# Fitting a minibinder to a helical site on APP7_1023

How can a binder cover a patch of oily side chains when charges of both signs surround it? Burying nonpolar surface is generally favorable, but burying a charge without a partner is costly. A helical site on the UPF0231 protein APP7_1023, from Actinobacillus pleuropneumoniae serotype 7, poses this problem to an 87-residue minibinder.

Target sequence: MEYQFTHSIHGVVAKCSMDHEAFARWLNTEITENPKELINIFAEIEKCRAAYPNHYECVFEGKEYSLFLDCDEVMVKANNLDDAFDESQMEDGFQFYDQESIAFCGLEDFENFLKAYQKFSKTYH

Starting binder: SINMKDILEEFKEEVKDDEEVRELLQEMIDDYDESAKDVKTEEEKDDLDWYAFYYFTTDIGDLFEEKGNEKAEELLEEMVERFRENN

Predicted structure:
Amino acid sequence: MEYQFTHSIHGVVAKCSMDHEAFARWLNTEITENPKELINIFAEIEKCRAAYPNHYECVFEGKEYSLFLDCDEVMVKANNLDDAFDESQMEDGFQFYDQESIAFCGLEDFENFLKAYQKFSKTYH
Amino acid sequence: SINMKDILEEFKEEVKDDEEVRELLQEMIDDYDESAKDVKTEEEKDDLDWYAFYYFTTDIGDLFEEKGNEKAEELLEEMVERFRENN
């Protein structure tokens, strides 16, 4: 998972590599305006690890994107993805892989992404 | 349950000779205090303690592993165990 951060007049803007664009979209939409939610997300990550070997899942529903988290894998999905899966989409499997609408990564990659965001947010600009 | 601020302060008192670790612990304590200003519910307090615990185990743990400080690592493990047993 590769990512870059920049400062803008509206705050920190994330970009992710092609396979992980949905993570950047989620961060820019759901977290930038309410970064305190990261406290809750990191708390759930740690609780998930503390529950091992028992299964632990949580969902953070956002306005436009939702985060699905467990100890093995993290998924970001656009909330309108179910609406966009009308009959014509199933004729072209290529649209099922819209990288701005859904993405997956390992939990460690996701943690590193969030920690890098927090570190960048504290820098002068 | 155990307050993570108390663990951070206690660990800082036990790590007297490492200025880099003491500075990081003080930054964690300051961040905790700033976040605590917005805490209104027990659930929010619990999340703050788990969040502080996450950074304690990752950032401090990684730093001691790099330094090879076996005594500090043993103390870290003791405080981690104490948090998990009481939360």

All structures here are predicted, and every binding outcome comes from scoring their interfaces, not from measurement. Each candidate is compared with the reference, the best design so far, and its swaps carry forward only if it becomes the new reference.

## W50E

Q: What happens when glutamate replaces Trp50 in binder helix 3?

A: W50E is predicted to impair binding severely. Trp50 lies against target Ala43, Glu46, Lys47 and Ala50, whereas the candidate cannot be placed reliably. Trading a broad ring for a negative charge near target Glu46 is a likely cause.

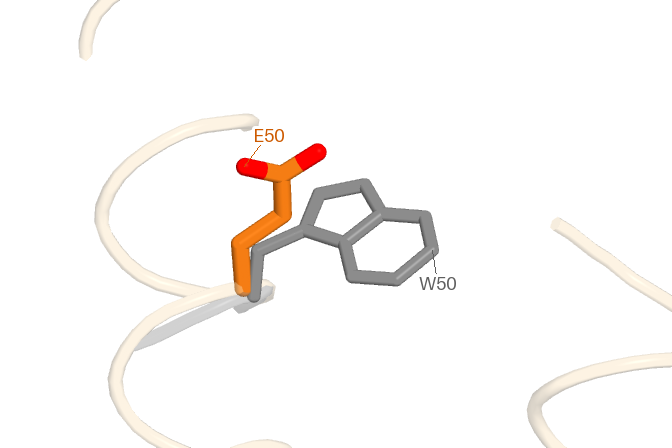
W50E, with the old binder overlaid on the new pose and no target residue near enough to draw; close-ups show old side chains gray, new ones orange and target residues blue. These views use one predicted model apiece and draw its polar contacts as dashes; only those that persist from model to model count as bonds in the text.

## T57R

Q: How does arginine fare in place of Thr57, also in binder helix 3?

A: T57R is superior by the score and becomes the reference. Threonine only grazes target Glu46, while the longer arginine forms a salt bridge with it. That pairing apparently outweighs repulsion from target Arg49.

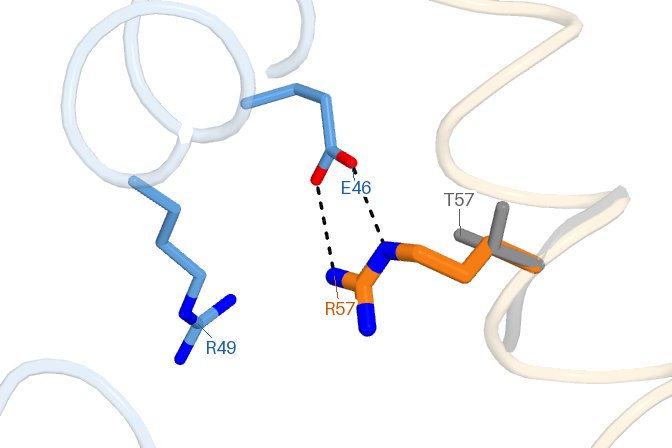
T57R beside target Glu46 and Arg49.

## W50N, Y51H and R57P

Q: What follows from making these helix 3 swaps together?

A: The candidate is far inferior by the score. No dependable pose remains once Trp50, Arg57 and Tyr51 leave the binder. Tyr51 ordinarily covers target Ile39 and Phe42 and hydrogen-bonds to Gln118. Proline may also distort the helix, but the effects cannot be separated.

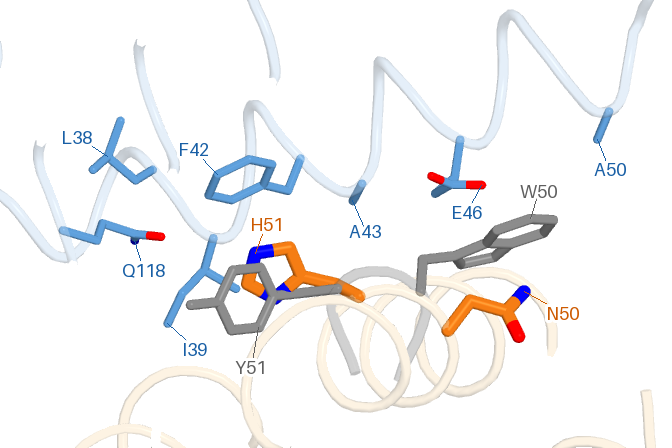
Y51H and W50N with target Ile39, Phe42, Ala43, Glu46 and Gln118.

## D38E, D47L and Y54H

Q: How does this combination across binder helices 2 and 3 perform?

A: It is predicted to impair binding greatly. Glu38 keeps the salt bridge to target Lys36, Leu47 gives up the one to target Lys47, and His54 lacks tyrosine's contact with target Lys115. Binder Tyr51 and Tyr55 also lose contacts, so no single swap can be blamed.

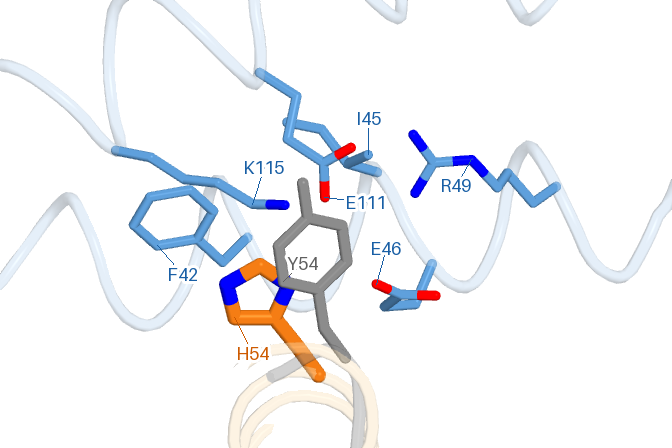
Y54H among target Phe42, Glu46, Glu111 and Lys115.

## F53Y

Q: What does adding a hydroxyl to binder Phe53 do?

A: F53Y is inferior by the score. Either ring rests on target Glu46 from helix 3, and some contacts appear elsewhere, so the contacts do not explain the decline.

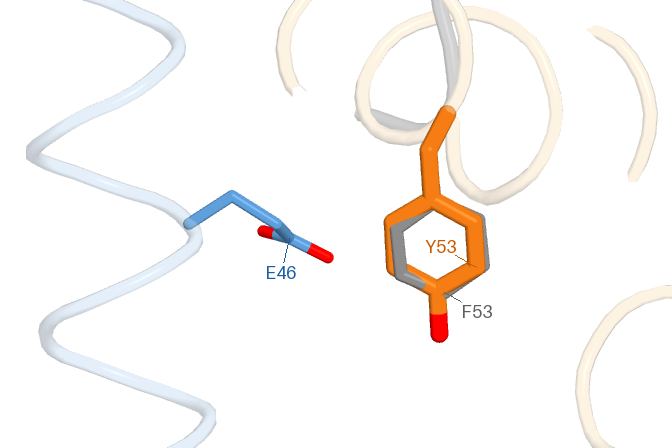
F53Y next to target Glu46.

## W50M

Q: How does methionine compare with binder Trp50?

A: W50M is predicted to impair binding. Methionine reaches target Ala43, Glu46 and Lys47 but misses Ala50, and binder Asp46 loses its salt bridge to target Lys47. A flexible chain may fit here less well than a flat ring.

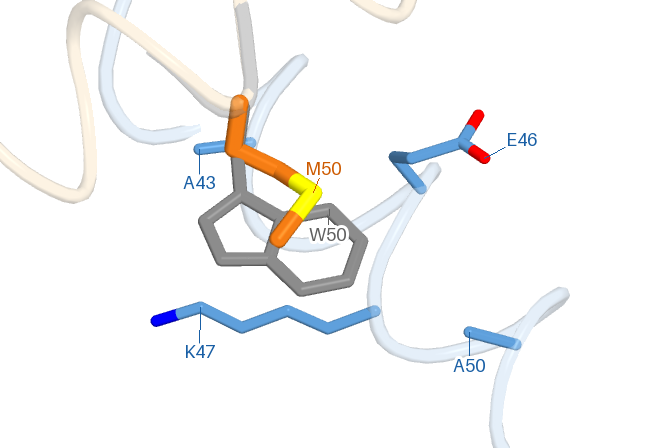
W50M against target Ala43, Glu46, Lys47 and Ala50.

## D47A, D49S and F53A

Q: What if these helix 3 side chains all shrink?

A: The score is essentially unchanged. Ala47 loses the salt bridge to target Lys47 but also removes a negative charge near target Glu44, perhaps an even trade. Ala53 only brushes target Glu46, and binder position 49 has no lasting contact either way.

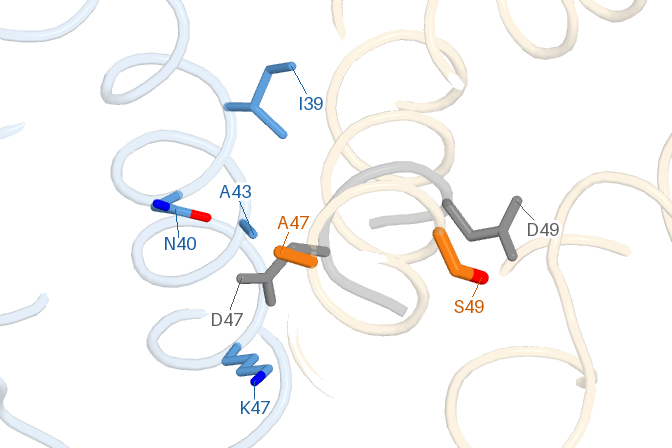
D47A and D49S with target Ile39, Asn40, Ala43 and Lys47.

## Y51K

Q: What is the effect of lysine at binder position 51?

A: By the score, Y51K is far inferior. Lysine keeps target Ile39 and hydrogen-bonds to Asn40, but abandons Phe42 and Gln118 as the pose shifts. A charged chain is probably a poor cover for this nonpolar patch.

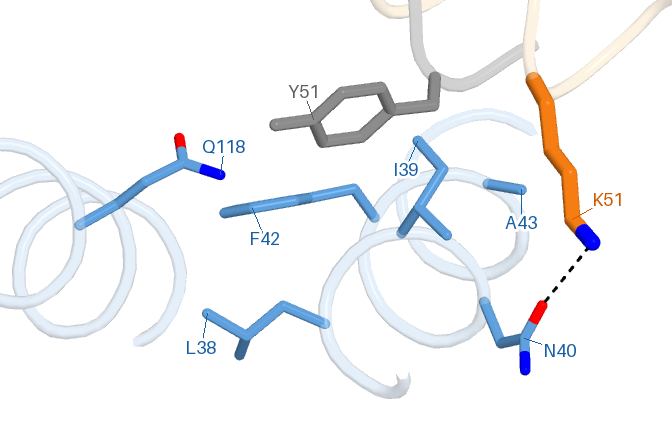
Y51K near target Ile39, Asn40, Phe42 and Gln118.

## W50N, Y51M and D59W

Q: Suppose helix 3 loses its rings at 50 and 51 and gains one at 59. What results?

A: These swaps are predicted to impair binding sharply. They remove the aromatic contacts of binder Trp50 and Tyr51, along with the acid that pairs with target Lys115. The resulting pose is too uncertain to interpret.

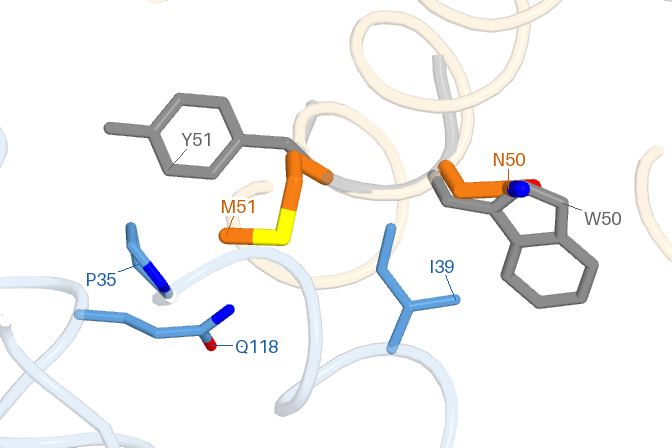
Y51M and W50N, with the old binder overlaid on the new pose, near target Pro35, Ile39 and Gln118.

## Y55I

Q: How does isoleucine serve in place of Tyr55 in binder helix 3?

A: Y55I is slightly inferior by the score. Tyrosine contacts target Phe42 and Lys115 and hydrogen-bonds to Gln118, while isoleucine scarcely reaches Gln118. A new salt bridge from binder Glu27 to target Lys122 may soften the loss.

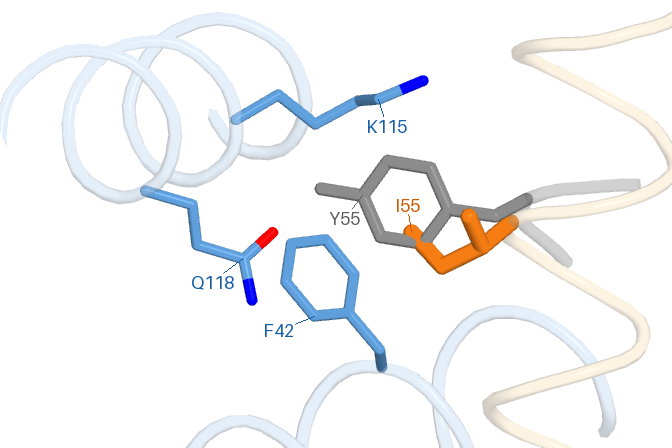
Y55I with target Phe42, Lys115 and Gln118.

## D47I, L48Y and R57H

Q: Where does this helix 3 combination rank?

A: It is far inferior by the score. Ile47 meets target Asn40 and Tyr48 meets target Ile39, but position 47 loses its salt bridge, and His57 offers target Glu46 a hydrogen bond in place of another. Lost charge pairing may contribute, though no swap is isolated.

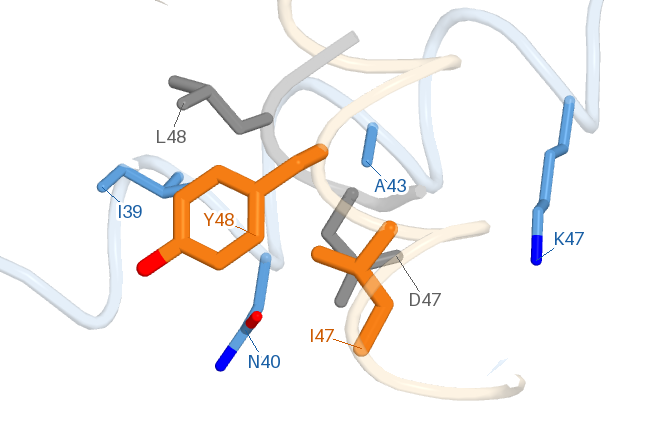
D47I and L48Y beside target Ile39, Asn40, Ala43 and Lys47.

## D59E

Q: Does lengthening the acid at binder position 59 matter?

A: D59E leaves predicted binding about the same. Both acids reach from helix 3 to form a salt bridge with target Lys115, suggesting that either length serves.

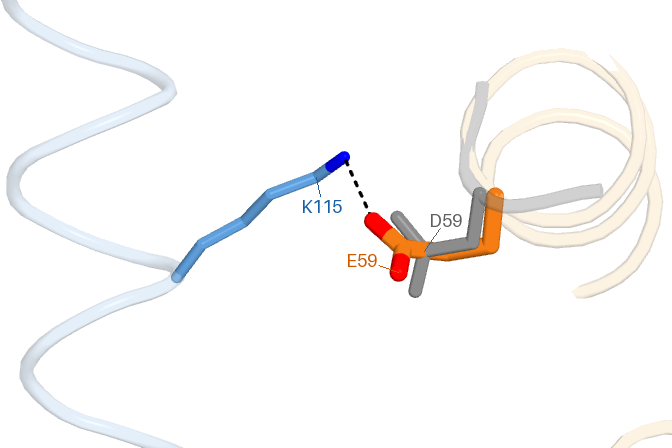
D59E facing target Lys115.

## Y55F

Q: What does removing the hydroxyl from binder Tyr55 do?

A: Y55F is predicted to improve binding and joins T57R in the reference. The ring stays on target Phe42 and Lys115 while letting go of Gln118, and binder Tyr51 gains target Leu38. Together with Y55I, this suggests that the ring matters more than the hydrogen bond.

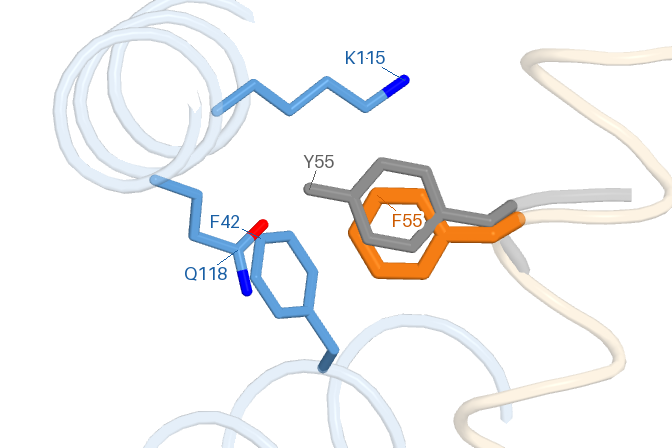
Y55F with target Phe42, Lys115 and Gln118.

## D38W

Q: What happens when tryptophan replaces Asp38 in binder helix 2?

A: D38W roughly ties with the reference. The salt bridge to target Lys36 gives way to packing against the same lysine, apparently an exchange of similar value.

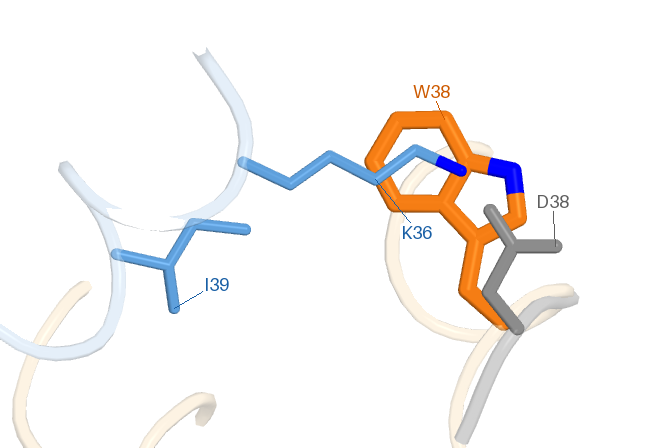
D38W near target Lys36 and Ile39.

## S35L, D47A and F53A

Q: How does a leucine in helix 2 combine with two alanines in helix 3?

A: The candidate is slightly superior by the score, and all three swaps enter the reference. Leu35 settles against target Ile39, which serine hardly reaches, while both alanines make only glancing contact. The alanines appeared earlier in a neutral candidate, which hints at a role for leucine, but the backgrounds differ and the credit stays shared.

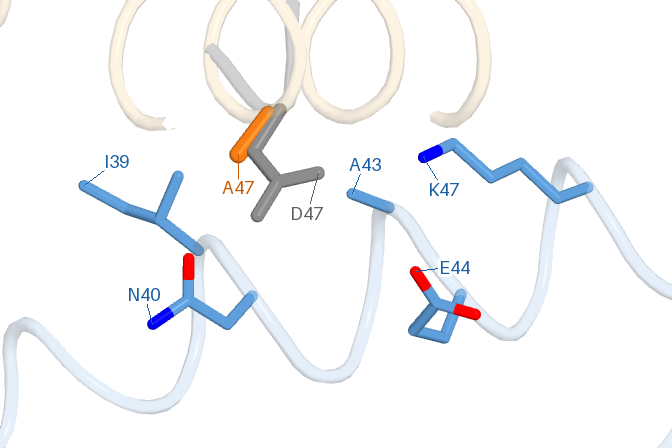
D47A among target Ile39, Asn40, Ala43, Glu44 and Lys47.

## Y54N

Q: How does a small amide compare with Tyr54 in binder helix 3?

A: Predicted binding holds about level with Y54N. Tyrosine spans target Phe42, Ile45, Glu46, Glu111 and Lys115, hydrogen-bonding to Glu111. Asparagine covers less, and binder Phe55 loses its packing. Added hydrogen bonds to target Glu46 and Lys115 may compensate, as may a salt bridge from binder Arg57 to target Glu111.

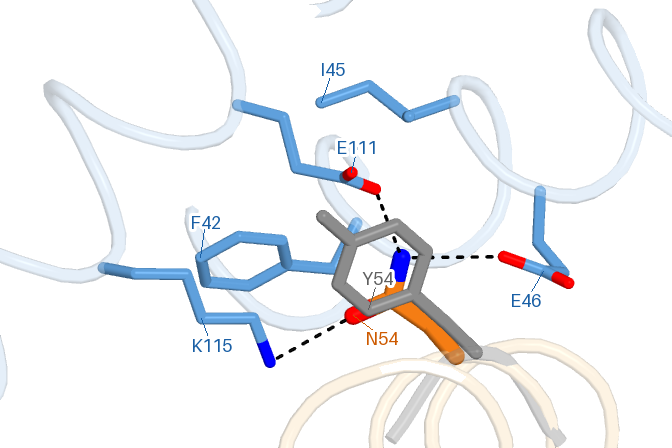
Y54N with target Phe42, Ile45, Glu46, Glu111 and Lys115.

## R84M

Q: What if Arg84 in binder helix 4 becomes methionine?

A: R84M makes little difference to the score. Contact with target Ala50 survives, but the salt bridge to Glu46 goes. It may be dispensable because binder Arg57 already pairs with that acid.

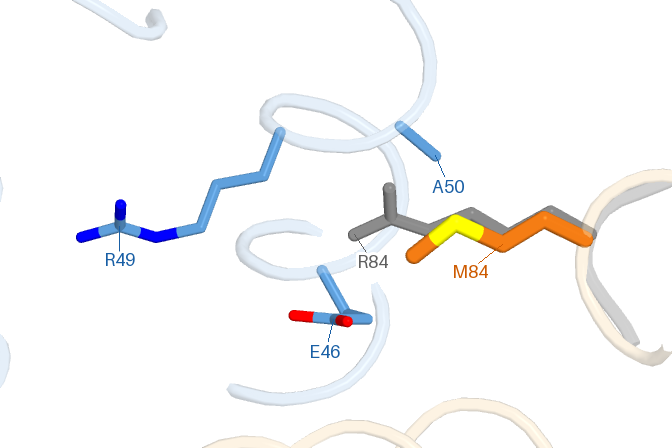
R84M beside target Glu46, Arg49 and Ala50.

## D31M

Q: How does methionine fare at position 31 in binder helix 2?

A: D31M scores much like the reference. Aspartate only skims target Lys122, whereas methionine leans on His125. This and other new contacts at the target's chain end bring no evident benefit.

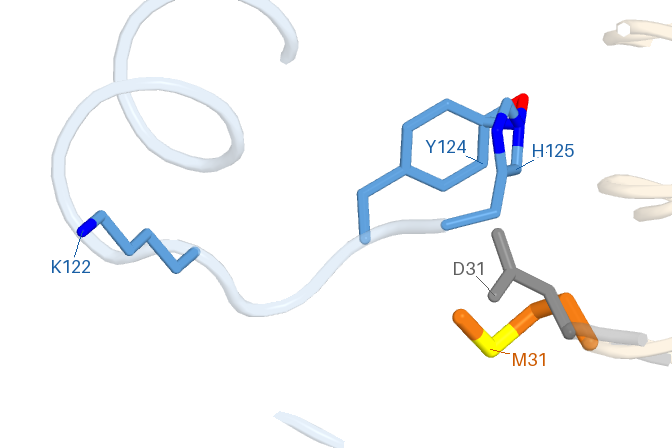
D31M near target Lys122, Tyr124 and His125.

## W50H

Q: What does histidine do in place of binder Trp50?

A: W50H has no clear effect on predicted binding. The smaller ring keeps target Ala43 and Lys47 while losing Glu46 and Ala50. Flat shape may count for more than size, although methionine and glutamate were tried on earlier references.

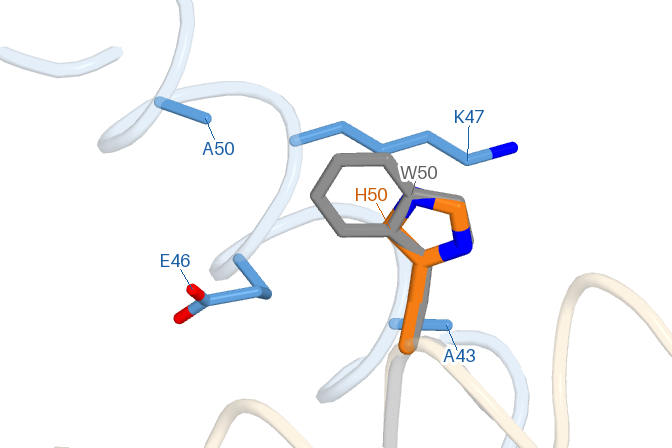
W50H against target Ala43, Glu46, Lys47 and Ala50.

## T57R, Y55F, S35L, D47A and F53A together

The best design carries these five swaps. It is far superior to the start by the score, and its interface is predicted with confidence.

Final binder: SINMKDILEEFKEEVKDDEEVRELLQEMIDDYDELAKDVKTEEEKDALDWYAAYFFRTDIGDLFEEKGNEKAEELLEEMVERFRENN

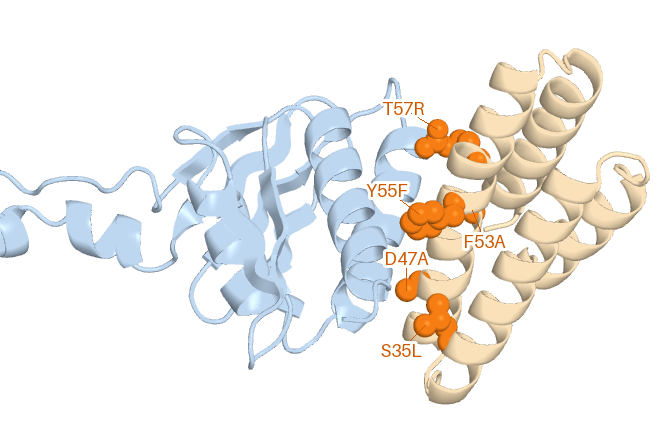
The final complex, with the target pale blue, the binder pale orange and side chains that differ from the start as orange spheres.

## What this target wants from a binder

The predictions favor an aromatic face on binder helix 3: tryptophan or histidine at 50 over target Ala43 and Lys47, tyrosine at 51 over target Ile39 and Phe42, and phenylalanine at 55 against target Phe42 and Lys115. Beside these rings, they favor arginine at 57 to pair with target Glu46.

The best model also matches target lysines with acids at binder positions 38, 46 and 59, and has leucine at 35 together with alanines at 47 and 53. Position 54 accepts tyrosine or a hydrogen-bonding asparagine, position 59 takes either acid, and positions 31, 38 and 84 tolerate the nonpolar replacements tried.

The predictions disfavor glutamate or methionine at 50, lysine at 51, tyrosine at 53 and, mildly, isoleucine at 55. Combinations that replace both Trp50 and Tyr51, remove Arg57 or put a bulky nonpolar residue at 47 also score poorly, though the share of each swap remains unknown.